# A nanobody interface with a spore coat protein U/FanG domain

The target is a spore coat protein U/FanG domain-containing protein from Planctobacterium marinum.

Target sequence: MKYASGSALVAIVTIAALQANAKISLEDTAQTSFDIGGEIAAECKVSNATSDNATSLDLSNASAQTAGTLSVWCNTGQNVADTTYSSANNGFLIDESGNQIAYNINVGDQANSLSLSSPQTVQQANGTGTGGDSEATDVAIIPQVNGFESSGSYSDTISVTVTYN

Starting nanobody, numbered sequentially along the chain: QVQLQESGGGSVQPGGSLTLSCAASGYTSKIRAMGWFRQAPGKENEGVAAILILTGSATYADSVKGRFTISRDNAKDTVYLRMNSLKPEDTAIYYCASAQAMNLRPDQYDYWGQGTQVTVSS

All structures and binding changes described here are computational predictions, not experimental observations.

## The loops around target Gln123, Thr121 and Asp82

Against the starting sequence, Arg32Ser/Leu54Ile is predicted to make the nanobody a better binder. In CDR1, Arg32 only grazes target Gln110 and Gln123, whereas serine gains a backbone-mediated hydrogen bond to Gln123. In CDR2, Ile54 keeps leucine's contacts with that glutamine and adds hydrophobic packing against target Val80. Either change could account for the gain, and the pair becomes the parent sequence for further changes.

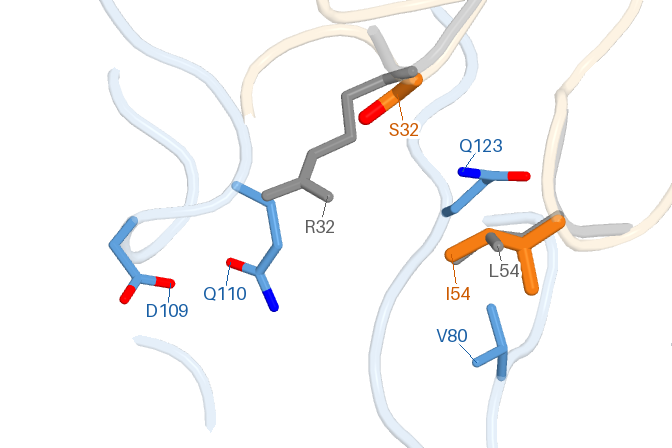
Arg32Ser/Leu54Ile near target Val80, Gln110 and Gln123, with old side chains gray, new ones orange and target residues blue. These views use one predicted model apiece and draw its polar contacts as dashes; only those that persist from model to model count as bonds in the text.

In the model, Lys30Tyr/Met102Phe renders the binder far less sticky toward the target. No reliable pose emerges. Lys30 in CDR1 merely brushes target Asn112, but Met102 in CDR3 packs against target Thr121 and pairs with it backbone to backbone. A rigid ring may disturb that close approach.

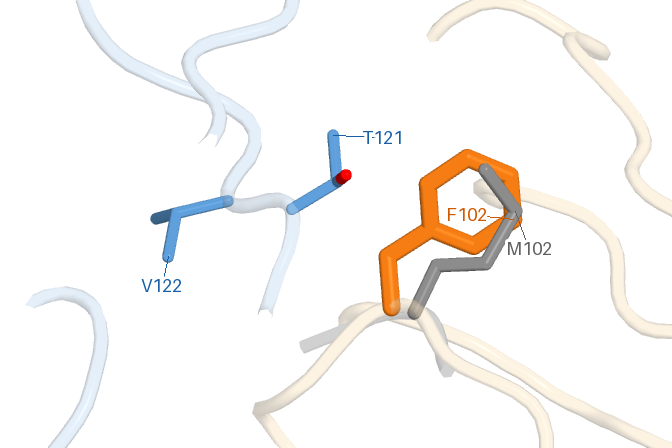
Met102Phe overlaid on the parent's pose, beside target Thr121 and Val122.

The variant Lys30Glu/Ser57Lys has lower predicted affinity than the parent sequence. Glu30 makes no lasting contact. In CDR2, Ser57 hydrogen-bonds to target Asp82, while lysine lies against that residue and bonds to target Thr163 instead. A short hydroxyl may suit this carboxylate better than a long, positively charged side chain.

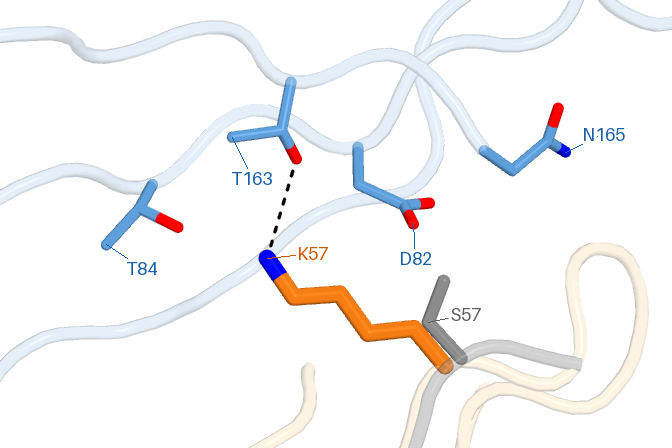
Ser57Lys with target Asp82, Thr163 and Asn165.

## The CDR3 edge and the CDR2 contact patch

Ile53Thr/Arg105Asp is likely, by prediction, to be beneficial for binding. Thr53 in CDR2 preserves the backbone-mediated bond to target Gln123; nearby, binder Thr55 gains packing on Gln123 and binder Leu52 loses packing on target Asp82. In CDR3, Arg105 bonds to target Ser117 and rests on Ser118, whereas aspartate only skims Ser117. These contacts do not readily explain the gain. Both changes enter the parent sequence.

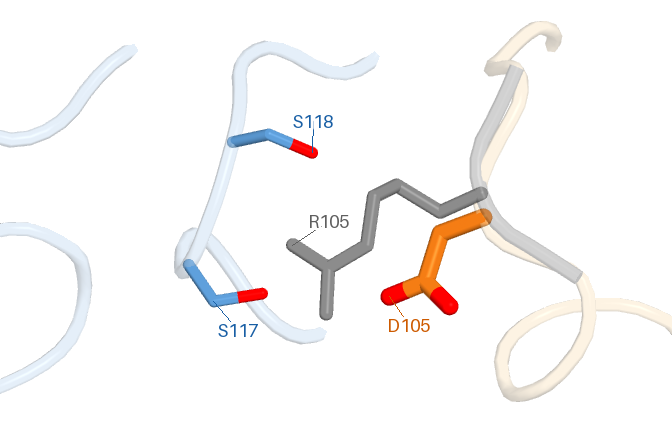
Arg105Asp beside target Ser117 and Ser118.

With Gln100Asp/Gln108Leu installed in CDR3, the nanobody is expected to be a roughly equivalent binder. Asp100 reproduces glutamine's packing on target Ala111 and its bond to the backbone of target Asn112. Leu108 gives up packing on target Ser115 and a hydrogen bond to target Gln120, suggesting that these are dispensable. Neither change is retained.

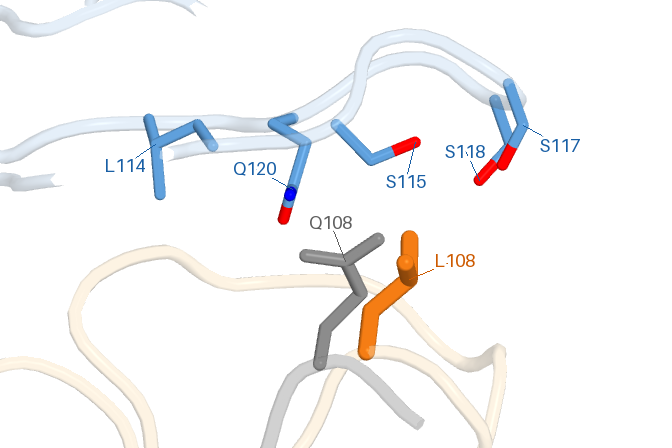
Gln108Leu near target Ser115, Ser117, Ser118 and Gln120.

Under Leu52Arg/Thr55Glu, the modelled interface becomes much weaker. The binder cannot be placed with confidence. In the parent sequence, Leu52 rests on target Gln123, and Thr55 touches target Val80, Asp82, Gln123 and Asn165, hydrogen-bonding to all but the valine. Two long, charged side chains could crowd this patch, with glutamate also repelling Asp82.

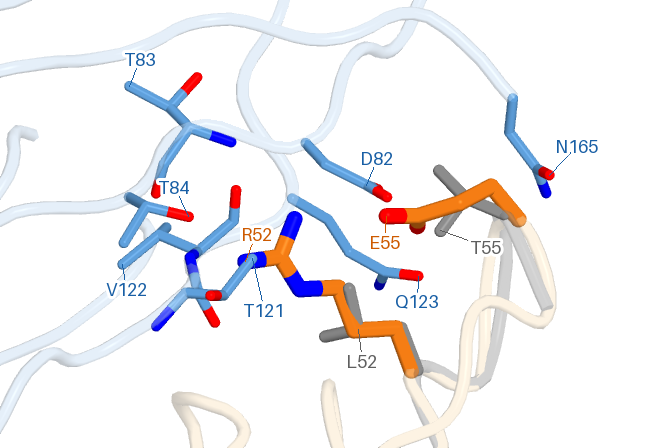
Leu52Arg/Thr55Glu overlaid on the parent's pose, near target Asp82, Gln123 and Asn165.

Against the parent sequence, Leu52Trp/Ser57Arg is predicted to leave a far poorer binder. Its position on the target is unresolved. Both replacements are much bulkier than the leucine on target Gln123 and the serine bonded to target Asp82, so lack of room is a plausible cause.

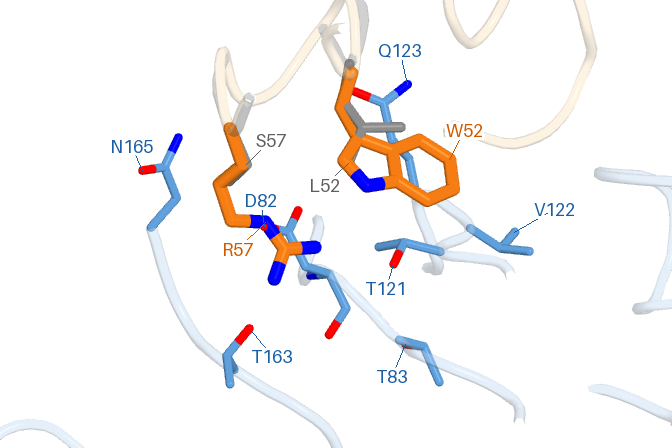
Leu52Trp/Ser57Arg superimposed on the parent's pose, with target Asp82, Thr121 and Gln123.

In the calculation, Ala101Gly/Asn103Tyr makes the binder much less sticky. No dependable complex forms. Within the parent's CDR3, Ala101 packs against target Leu114 and Gln120, and Asn103 packs against and bonds to the same glutamine. Glycine removes a methyl group and loosens the backbone, while tyrosine replaces a compact amide with a ring; either could unseat the loop.

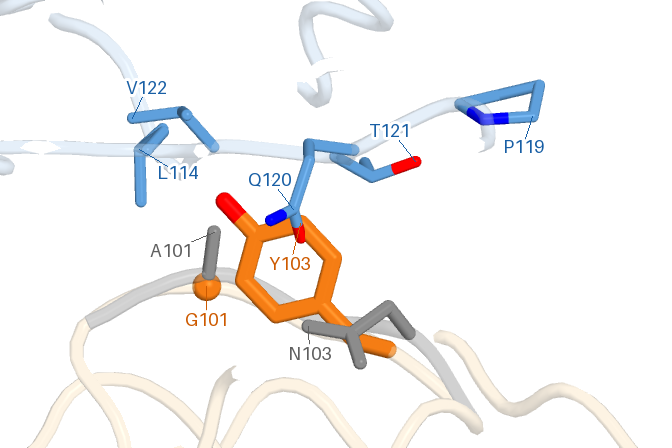
Ala101Gly/Asn103Tyr placed on the parent's pose, by target Leu114 and Gln120.

## The CDR2 turn and its neighbours

The variant Thr55Gly/Ser57Asp shows lower computed affinity than the parent sequence. Gly55 keeps none of threonine's contacts, and Asp57 replaces a hydrogen bond to target Asp82 with a nearby like charge. Across the interface, binder Met102 loses its packing on target Thr121, and binder Gln108 its bond to target Gln120. Lost contacts and repulsion probably both contribute.

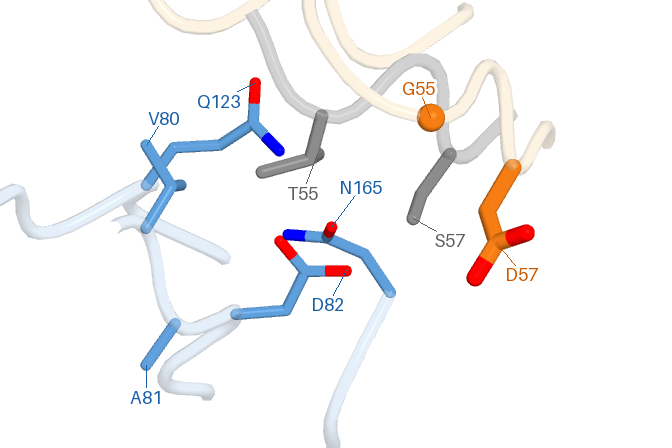
Thr55Gly/Ser57Asp with target Val80, Asp82, Gln123 and Asn165.

Ile54Asn/Asp105Phe is predicted to be strongly detrimental to binding. The model finds no convincing arrangement. Asp105 has little contact to lose, but Ile54 covers target Val80 and Gln123, and a polar amide is a poor partner for valine. The phenylalanine may also be at fault.

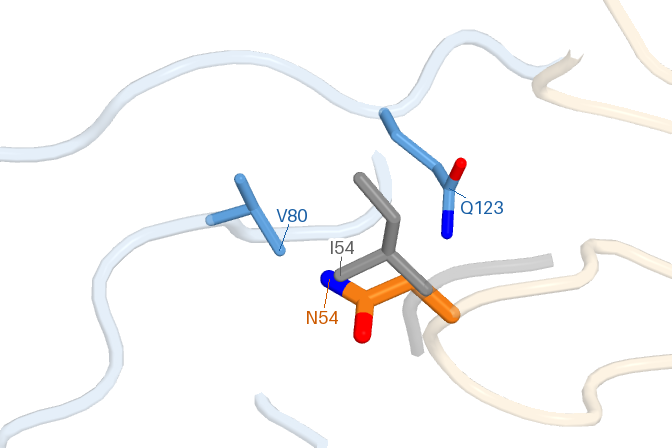
Ile54Asn beside target Val80 and Gln123.

With Lys30His/Gly56Ser installed, the binder is expected to be about equivalent to the parent sequence. Position 30 has no steady contact before or after, and Ser56 in CDR2 loses only glycine's glancing contact with target Asn165. Both positions appear peripheral, and the parent sequence is kept.

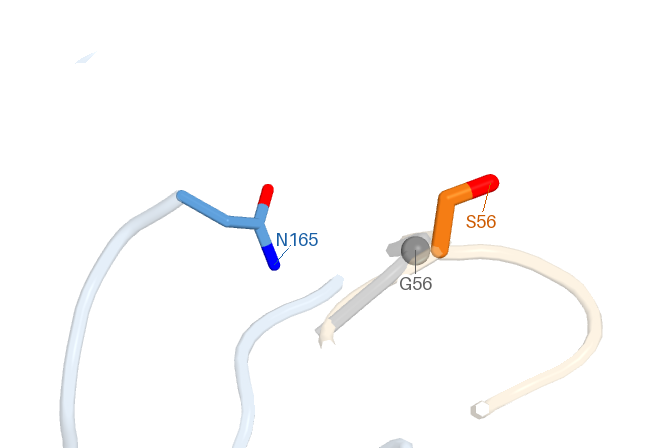
Gly56Ser near target Asn165.

Under Ala101Leu/Gln108Asn, the predicted interface becomes far weaker. The pose is no longer well defined. Leucine may overfill alanine's place against target Leu114 and Gln120, while the shorter asparagine may fail to reach Gln120. Because position 108 lost that bond with little consequence in an earlier trial, suspicion falls mainly on Leu101.

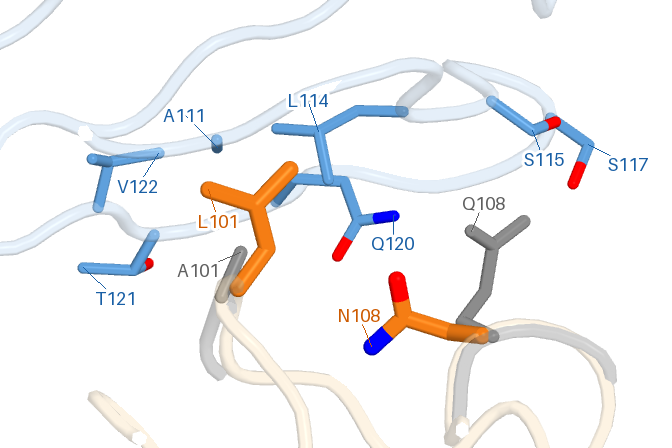
Ala101Leu/Gln108Asn overlaid on the parent's pose, near target Leu114, Ser115 and Gln120.

Against the parent sequence, Lys30His/Leu52Ile is predicted to give a much poorer binder. No trustworthy placement is found. His30 was tolerated alongside Ser56, which implicates Ile52. Leucine packs on target Gln123, and moving its branch closer to the backbone may spoil that fit even though size and hydrophobicity are conserved.

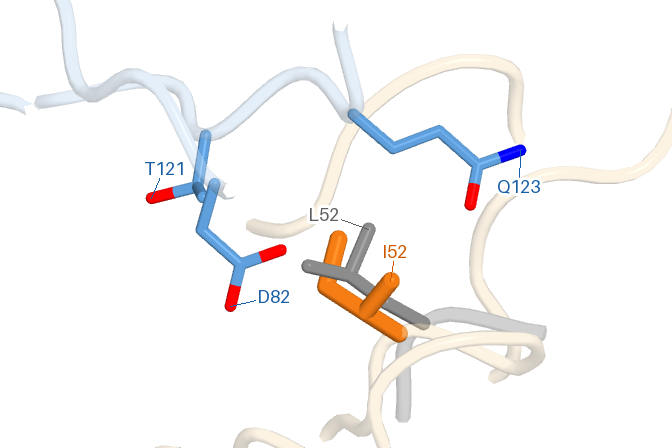
Leu52Ile with target Asp82, Thr121 and Gln123.

In the model, Ile54His/Asn103Lys leaves the binder far less sticky. Its orientation becomes uncertain. Histidine puts a polar ring where isoleucine meets target Val80, and lysine puts a long cation where asparagine bonds to target Gln120. With both loops altered, the effects cannot be separated.

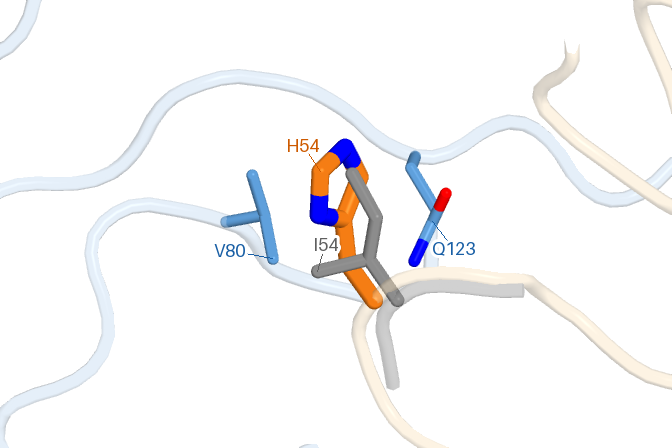
Ile54His next to target Val80 and Gln123.

## Contacts at target Asp82, Ser118 and Thr121

The variant Thr53Ser/Ser57Asp has lower predicted affinity than the parent sequence. Ser53 keeps the backbone-mediated bond to target Gln123 and adds another hydrogen bond to it. Asp57, however, again sets its negative charge beside target Asp82 in place of serine's bond, the likelier source of the loss.

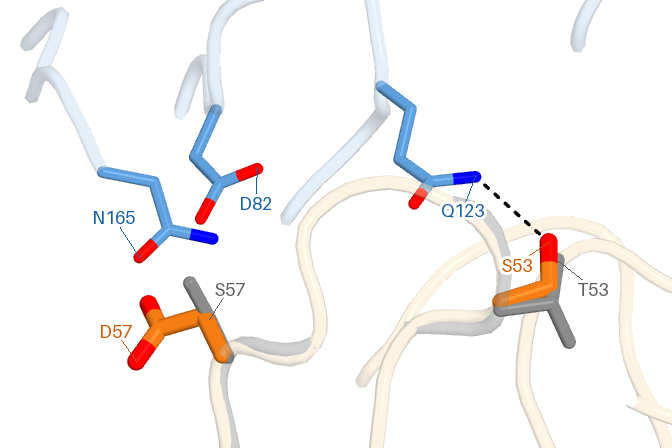
Thr53Ser/Ser57Asp near target Asp82, Gln123 and Asn165.

Asp105Glu/Gln108Leu is computed to be beneficial for binding relative to the parent sequence. Longer than aspartate by one methylene, Glu105 packs against target Ser118. Leu108 again forfeits the bond to target Gln120 and touches the surface only lightly. As Leu108 brought no gain alongside Asp100, glutamate is the more probable contributor, although it is not tested alone. Both changes are carried forward.

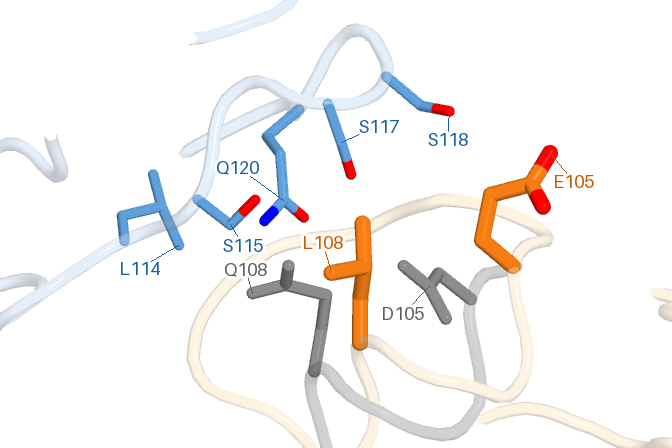
Asp105Glu/Gln108Leu by target Ser115, Ser117, Ser118 and Gln120.

With Ser32Asn/Met102Tyr installed, the nanobody is expected to be a markedly inferior binder. The complex cannot be modelled reliably. Asparagine enlarges a residue that bonds to target Gln123, and tyrosine, like phenylalanine before it, may obstruct the backbone pairing with target Thr121.

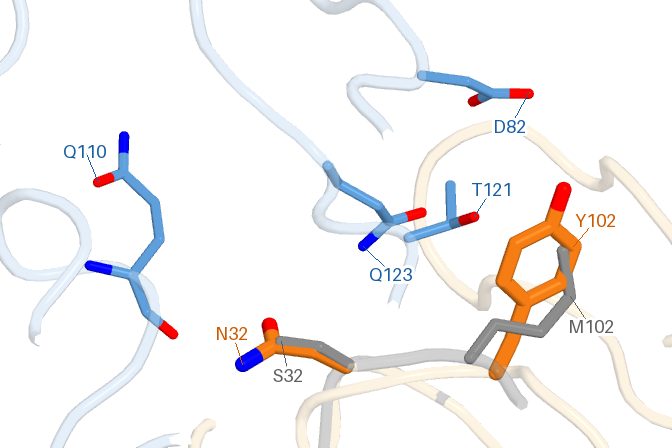
Ser32Asn/Met102Tyr superimposed on the parent's pose, near target Gln110, Thr121 and Gln123.

Under Thr53Ile/Met102Asn, the computed interface becomes much weaker. No credible binding mode remains. Ile53 restores a starting residue that supported the bond to target Gln123, so Asn102 is the stronger suspect. Since a small amide fares badly as well as the rings, bulk alone seems insufficient as an explanation; target Thr121 may favor methionine's flexible, nonpolar chain.

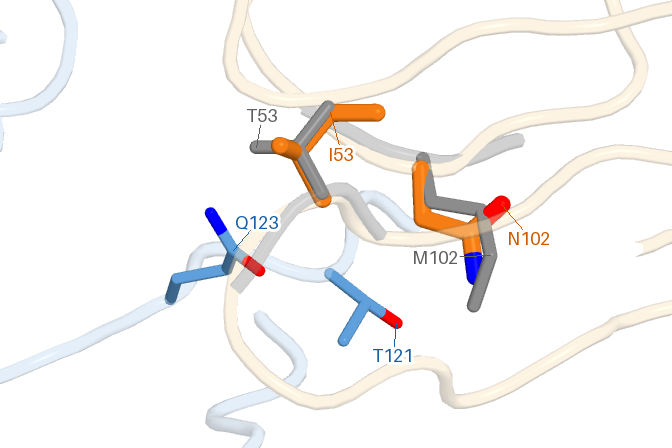
Thr53Ile/Met102Asn placed on the parent's pose, with target Thr121 and Gln123.

## The interface as a whole

The best design carries Arg32Ser/Ile53Thr/Leu54Ile/Arg105Glu/Gln108Leu. It is predicted to bind far better than the starting nanobody, with a confidently modelled interface.

Final sequence: QVQLQESGGGSVQPGGSLTLSCAASGYTSKISAMGWFRQAPGKENEGVAAILTITGSATYADSVKGRFTISRDNAKDTVYLRMNSLKPEDTAIYYCASAQAMNLEPDLYDYWGQGTQVTVSS

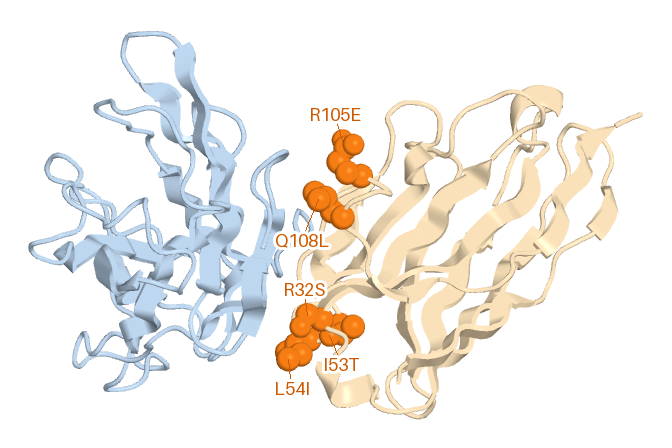
The final complex, with the target pale blue, the binder pale orange and side chains that differ from the start shown as orange spheres.

The predictions favor a binder that grips the target strand running from Gln120 to Gln123 with two loops, largely through backbone-mediated hydrogen bonds. Around target Gln123, Val80 and Asp82, they favor compact binder side chains: serine at 32 in CDR1 and, in CDR2, leucine at 52, threonine at 53, an aliphatic residue at 54, and the hydroxyls of Thr55 and Ser57. In CDR3, they favor alanine at 101 against target Leu114, methionine at 102 on target Thr121 and asparagine at 103 bonded to target Gln120.

The margins appear more permissive. Binder positions 30, 56, 100 and 108 accept some substitutions, and the best design has glutamate at 105, against target Ser118. Because every trial pairs two changes, these individual preferences remain inferences. The predictions argue against charged residues facing target Asp82, polar replacements over target Val80, and changes in size or branching at binder positions 52 and 101 to 103.